Interviewer: Which surface of the target, a Tim44-like domain-containing protein from Burkholderiaceae, does this nanobody cover?

Target: MKNDKRTDSFLTFARTSFLLMQRLWDAGDMEQIRKLVSARLQSRLERDLAARGDRINHTEVKRLDLELIPNSADEIGATVSVRFRGEMREDTDAAIERFEDIWHFLRIDNNEDGWQIDDIEIVI

Starting nanobody: QVQLQESGGGLVQAGGSLRLSCAASGSLDGIYIMGWYRQAPGKEREFVAGIGSGGYAVYADSVKGRFTISRDNAKNTVYLQMNSLKPEDTAVYYCAVTFSSFGDRKPPTASNVDYWGQGTQVTVSS

Structure prediction before any mutation:
């Protein structure tokens, strides 16, 4: 399947979203996170952040490769899924580990360029 | 609290097939992987296959191409279709759930499992 300009543009947006979410999560900035995610995902992230407590996290993304996942169940282009693979250090003293996530983006009604993160699957 | 109930184990000849089921009760809210580990006598439990909260599947190398994991969201049940079975697949198979979070990713190892099923014996004769 050939890449085109729409795919490249979406993958650029997805990369930016991934890196922004890591920064916001590290800072515990739930106010800004709420603006990026669906209500469903927001509730989970609020619980996870509360469990982390007061510590500020320091994630370093060392490599980040993206791949658009074909979604044959998406009849109207309402959902786009992206595989994120790479290497990261999840906190200052952590080892560099490989990771793979699948993020599901959902189009915001009445906004052709508006997307929210609807679900995150952590593969490894 | 999550309770896991396995079914579908048994005795099968090499080259045969078997389908395991695991029904979950309780709350499976959040980011998780649900799947299967197995333990042969005298060995550690090892990851076999898992399926994430959004439906993406992952497999151990030893079973890729032979086993397929799937999920019925309406029944909150995962299935492991095991084809081309070998005597080396003989083990107790355990259903398992591991919760992960954004910022605390857990690899699929037995020490990271939050909930275990009771196990079901799979025996593959030569």
């Amino acid at each position: 399947m050939k890449n085109d300009k729409r795919t490249d543009s979406f993958l650029t947006f997805a990369r930016t979203s991934f890196l922004l979410m890591q920064r916001l999560w590290d800072a515990g900035d739930m106010e800004q996170i709420r603006k990026l995610v669906s209500a469903r995902l927001q509730s989970r992230l609020e619980r996870d952040l509360a469990a982390r407590g007061d510590r500020i996290n320091h994630t370093e993304v060392k490599r980040l490769d993206l791949e658009l996942i074909p979604n044959s169940a998406d009849e109207i282009g309402a959902t786009v899924s992206v595989r994120f693979r790479g290497e990261m250090r999840e906190d200052t003293d952590a080892a560099i580990e490989r990771f793979e996530d699948i993020w599901h983006f959902l189009r915001i009604d009445n906004n052709e360029d508006g997307w929210q993160i609807d679900d995150i699957e952590i593969v490894i | 609290q999550v309770q896991l109930q396995e079914s579908g184990g048994g005795l099968v000849q090499a080259g045969g097939s078997l389908r395991l089921s695991c029904a979950a009760s309780g709350s499976l809210d959040g980011i998780y992987i649900m799947g299967w580990y197995r333990q042969a006598p005298g060995k550690e439990r090892e990851f076999v296959a898992g399926i994430g909260s959004g439906g993406y599947a992952v497999y151990a190398d030893s079973v890729k191409g032979r086993f397929t994991i799937s999920r019925d969201n309406a029944k909150n049940t995962v299935y492991l279709q095991m084809n081309s079975l070998k005597p080396e697949d003989t083990a107790v198979y355990y259903c398992a759930v591991t919760f992960s979070s954004f910022g605390d990713r857990k690899p699929p190892t037995a020490s990271n499992v939050d909930y275990w099923g009771q196990g079901t014996q799979v025996t593959v004769s030569s």

Designer: It covers a hydrophobic patch between helices and strands, including Met21, Trp25 and Ile120, bordered by acidic residues. Numbering runs sequentially along each chain. All structures and effects here are computed, and none is confirmed by experiment.

Interviewer: What does Phe102Tyr do in the binder's CDR3?

Designer: It is predicted to be neutral. Both rings rest against the target's Met21, Trp25 and Ile120. Tyrosine adds hydrogen bonds to Gln22 and Asp48, but contacts disappear elsewhere. The starting design remains the running best.

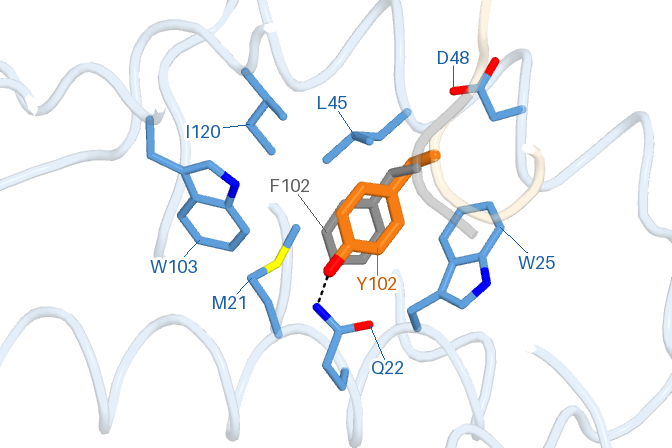
Phe102Tyr near target Met21, Gln22 and Trp25, with the old side chain gray, the new orange and target residues blue. Here and below, any dashes link polar atoms that lie close in one sampled model; the description keeps to bonds found in a majority of the models.

Interviewer: And Gly52Tyr/Phe102Ser?

Designer: Predicted affinity decreases, with no reliable pose. Serine removes the ring from that patch, while tyrosine adds bulk in CDR2 near target Glu121. Either could be responsible.

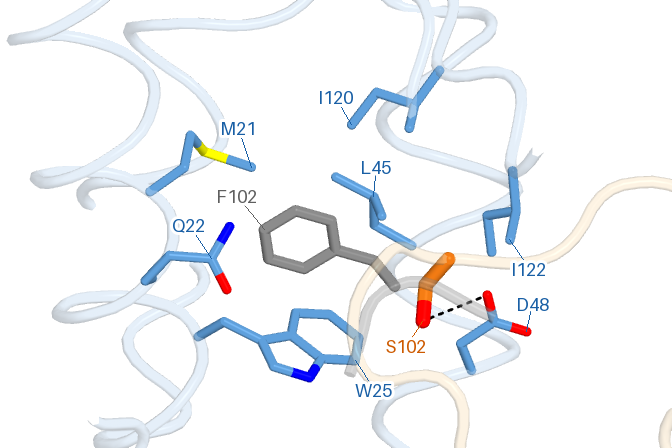
Phe102Ser with target Met21, Trp25 and Ile120.

Interviewer: What about Gly103Tyr?

Designer: It is predicted to be deleterious, and placement becomes uncertain. This glycine only grazes target Trp25 and Glu90, but the loop may need its small size or flexibility.

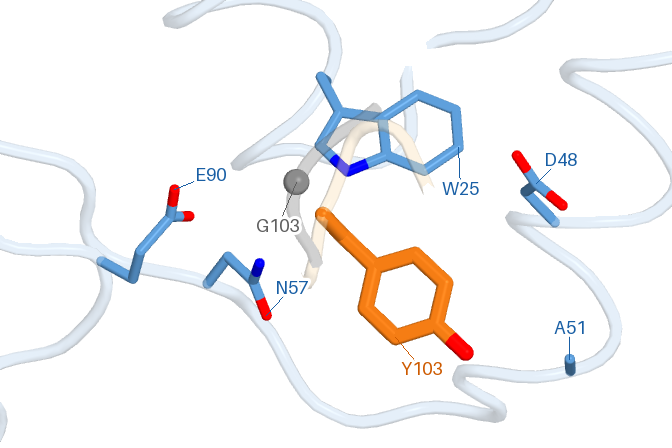
Gly103Tyr with target Trp25 and Glu90.

Interviewer: Further along CDR3, Pro108Leu?

Designer: Predicted affinity is essentially unchanged, so proline stays. It brushes target Ile124, and leucine merely brushes Val123 instead.

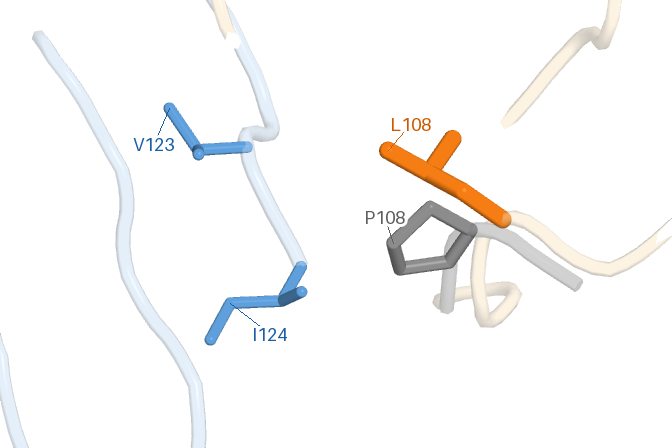
Pro108Leu beside target Val123 and Ile124.

Interviewer: How does Phe102Thr fare?

Designer: Predicted affinity decreases, and no dependable pose emerges. Threonine is probably too small and polar to cover the target's Met21, Trp25 and Trp103 as phenylalanine does.

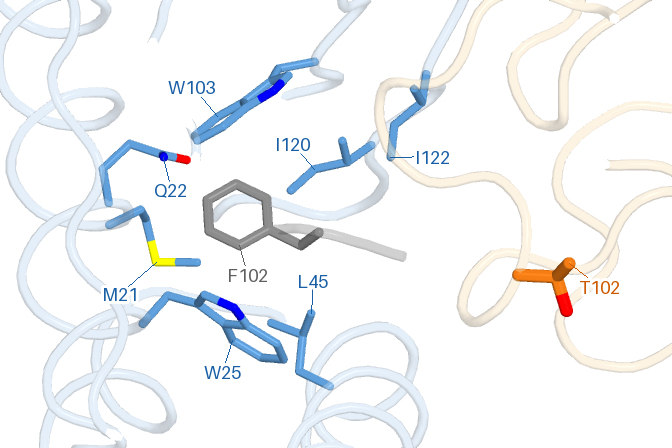
Phe102Thr laid onto the earlier pose, near target Met21, Trp25 and Trp103.

Interviewer: What comes of Gly54Arg/Val58Asn/Ser101His/Phe102Tyr?

Designer: The set is predicted to be beneficial and becomes the running best. In CDR2, Arg54 keeps glycine's backbone bond to target Glu121 and adds salt bridges to Asp118 and Asp119, despite the like charge of Arg40 nearby. His101 adds a hydrogen bond to Asp48, Tyr102 again bonds to Gln22 and Asp48, and Asn58 loosens contact with Val123. No single replacement can be credited, though Tyr102 alone is neutral.

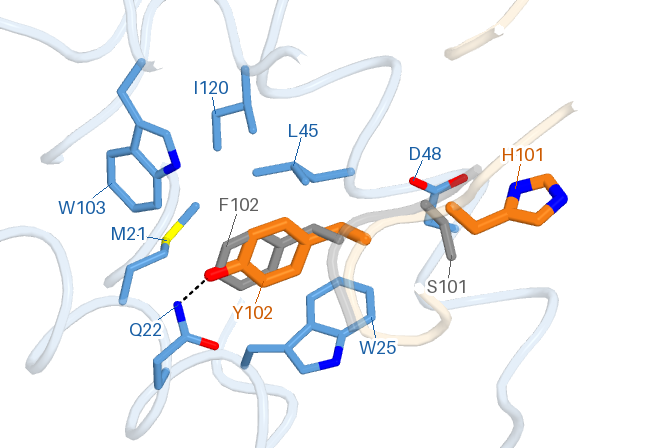
Phe102Tyr and Ser101His with target Gln22, Trp25 and Asp48.

Interviewer: And Tyr56Phe in CDR2?

Designer: The prediction is neutral, and tyrosine stays. Phenylalanine loses contact with target His104 but still lies against Ile69, Ile102 and Glu121, suggesting the hydroxyl matters little here.

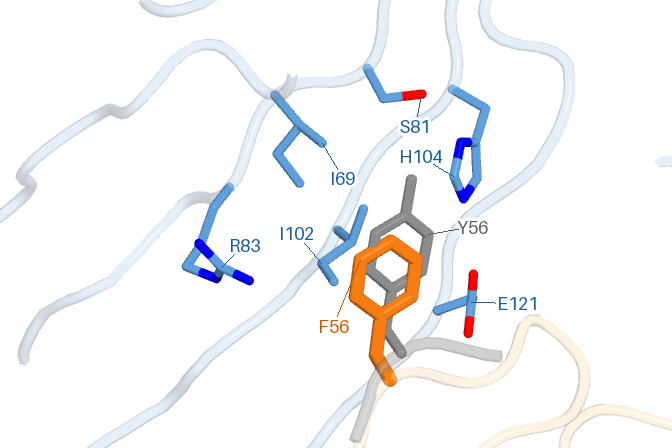
Tyr56Phe with target Ile69, Ile102 and Glu121.

Interviewer: What about Ile33Arg/Arg54Thr/Tyr56Gln/Tyr102Leu?

Designer: Predicted affinity decreases sharply, leaving no trustworthy pose. The binder gives up two packing rings and Arg54's salt bridges, while CDR1 gains a charge beside target Val123. These effects cannot be separated.

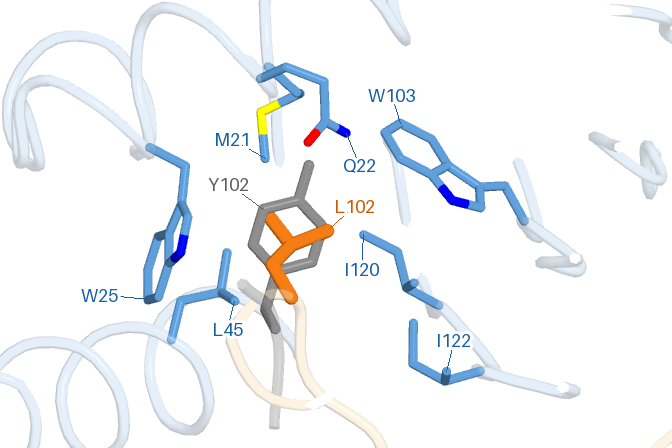
Tyr102Leu with target Met21, Trp25 and Leu45.

Interviewer: How about Asp104Glu/Arg105His in CDR3?

Designer: Predicted affinity increases, and both join the running best. Glu104 keeps the backbone bond to target Glu90. His105 replaces arginine's salt bridges to Glu90 and Asp101 with hydrogen bonds, still touches Met88 and Ile122, and adds Phe99. A compact polar ring may suit this partly acidic, partly hydrophobic spot.

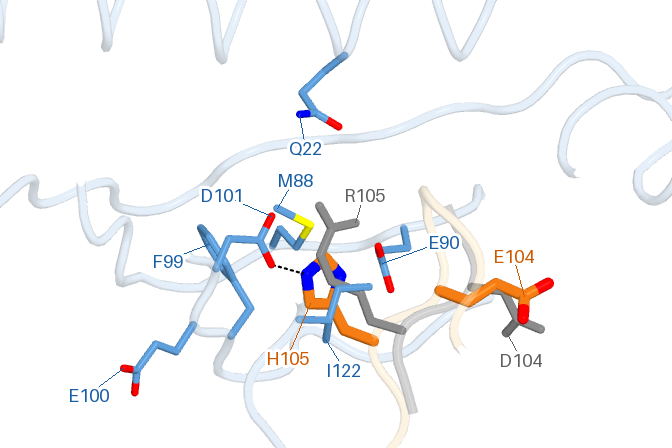
Arg105His and Asp104Glu with target Glu90, Phe99 and Asp101.

Interviewer: And Gly52Glu/Arg54His/Tyr102Leu/Glu104His?

Designer: This is predicted to be strongly deleterious, with the pose unresolved. Glu52 would bring negative charge near target Glu121, His54 probably forfeits the Asp119 salt bridge, and Leu102 lacks the ring. Any of the four could contribute.

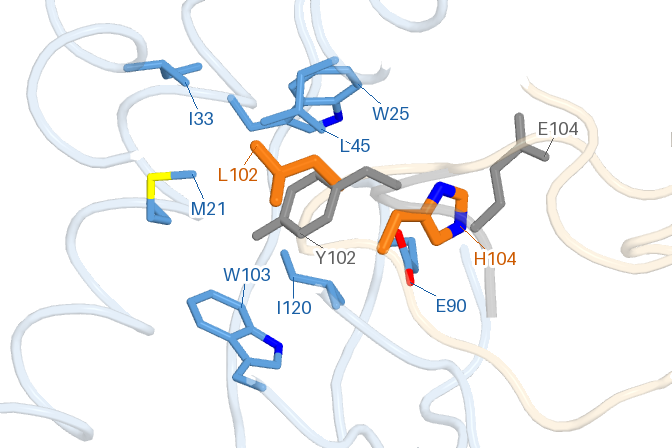
Tyr102Leu and Glu104His with target Trp25, Glu90 and Trp103.

Interviewer: What does His105Arg do on its own?

Designer: Predicted affinity decreases, so histidine stays. Arginine restores the salt bridges to target Glu90 and Asp101 but loses Met88 and Phe99. With the binder's Glu104 held constant, this isolates histidine's advantage and suggests that fit outweighs charge here.

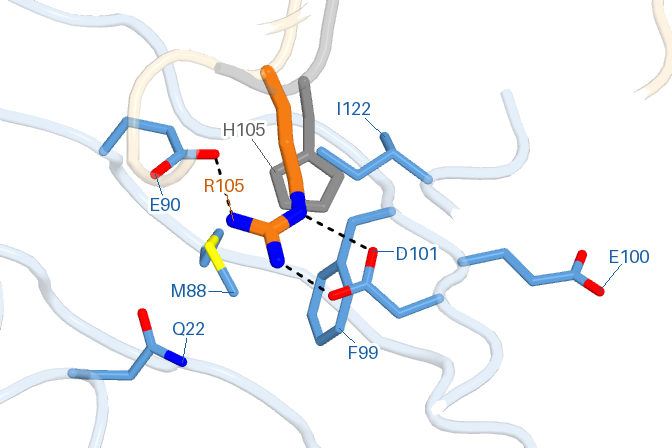
His105Arg with target Met88, Glu90, Phe99 and Asp101.

Interviewer: What follows from Ile33Leu/Arg54Pro?

Designer: A large decrease in predicted affinity, without a credible pose. Proline cannot form arginine's salt bridge to target Asp119 and may distort CDR2, though leucine could also disturb the packing against Ile124.

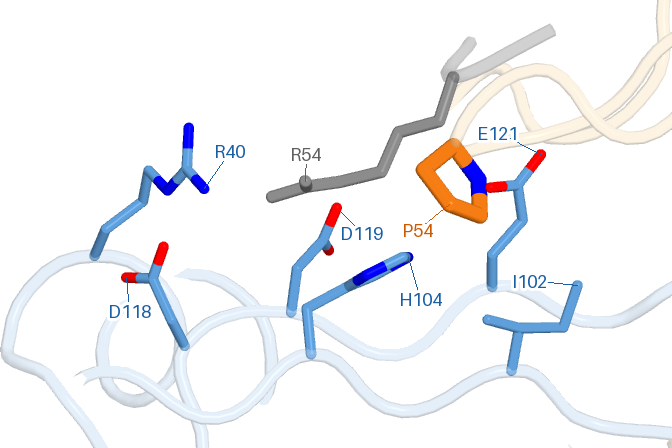
Arg54Pro laid onto the earlier pose, near target Asp118, Asp119 and Glu121.

Interviewer: And His105Phe?

Designer: It is predicted to be highly deleterious, and the binder's placement is uncertain. Phenylalanine offers a ring but cannot make histidine's side-chain hydrogen bonds to target Glu90 and Asp101. Both acids probably need a polar partner.

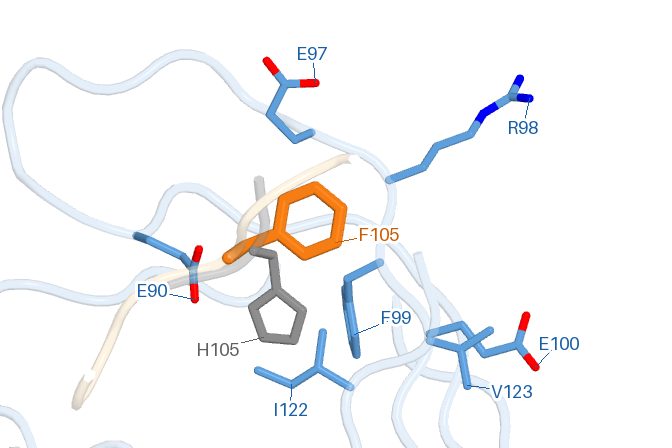
His105Phe laid onto the earlier pose, near target Glu90, Phe99 and Ile122.

Interviewer: What about Ile33Arg alone?

Designer: Predicted affinity increases, giving a new running best. Isoleucine rests on target Ile124, whereas arginine touches Val123 and forms a salt bridge with Glu121, plausibly the source of the gain. The binder's Asp29 also regains its salt bridge to Arg47. A replacement from an unfavorable combination can thus help in another setting.

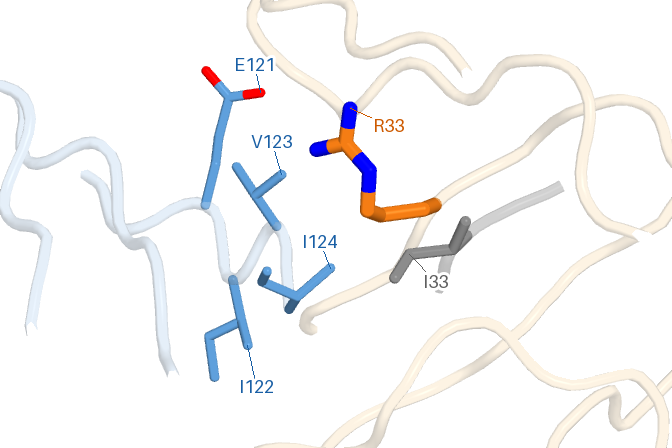
Ile33Arg with target Glu121, Val123 and Ile124.

Interviewer: Also in CDR1, Ile31Phe?

Designer: It is predicted to be beneficial and is carried forward. Isoleucine packs only against target Ile122. Phenylalanine also reaches Leu41, Arg44, Leu45, Asp48 and Ile120, apparently filling space between helix and strand.

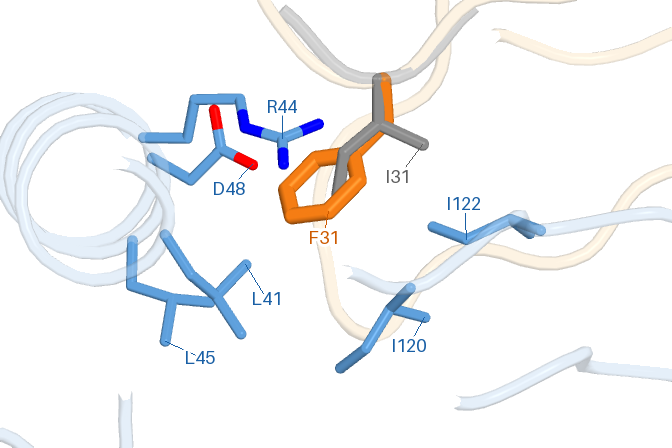
Ile31Phe with target Leu41, Leu45, Ile120 and Ile122.

Interviewer: And Tyr102Phe/Gly103Leu?

Designer: Predicted affinity decreases greatly, and the pose shifts. Leu103 takes over the target's Met21 and Trp25, while Phe102 moves toward Leu41 and Arg44. The binder's Phe31 loses Leu45, Ile120 and Ile122. Since phenylalanine at 102 is tolerated earlier, bulk at 103 is the likelier cause, though this trial does not isolate it.

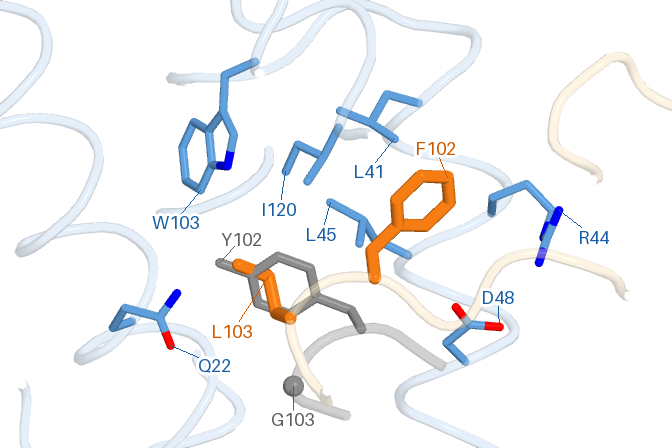
Tyr102Phe and Gly103Leu with target Leu41, Arg44 and Trp103.

Interviewer: Which design is best overall?

Designer: The one carrying Ile31Phe/Ile33Arg/Gly54Arg/Val58Asn/Ser101His/Phe102Tyr/Asp104Glu/Arg105His. Its predicted affinity is far above the start's, and its interface is modelled with confidence.

Final nanobody: QVQLQESGGGLVQAGGSLRLSCAASGSLDGFYRMGWYRQAPGKEREFVAGIGSRGYANYADSVKGRFTISRDNAKNTVYLQMNSLKPEDTAVYYCAVTFSHYGEHKPPTASNVDYWGQGTQVTVSS

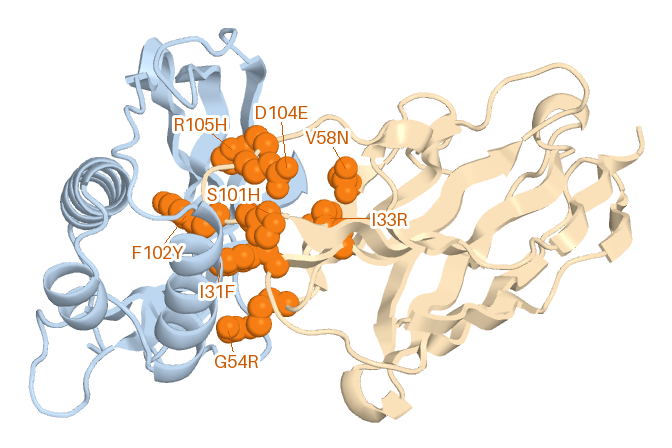
The final complex, with the target pale blue, the binder pale orange and side chains differing from the start as orange spheres.

Interviewer: So what does this target want from a binder?

Designer: The predictions favor aromatic rings on its hydrophobic surfaces: phenylalanine at binder position 31 between helix and strand, tyrosine or phenylalanine at 102 against target Met21 and Trp25, and either ring at 56 against target Ile102.

Along the acidic border they favor hydrogen-bond donors: arginine at 33 for Glu121, and histidine at 105 for Glu90 and Asp101, where it also packs against Phe99. Arginine at 54, facing Asp118 and Asp119, and histidine at 101, facing Asp48, fit this pattern, although neither is tested alone.

They disfavor a small side chain at binder position 102, bulk at 103 and a nonpolar ring at 105. Gly52 and Arg54 also seem best kept, though the evidence there comes only from combined replacements.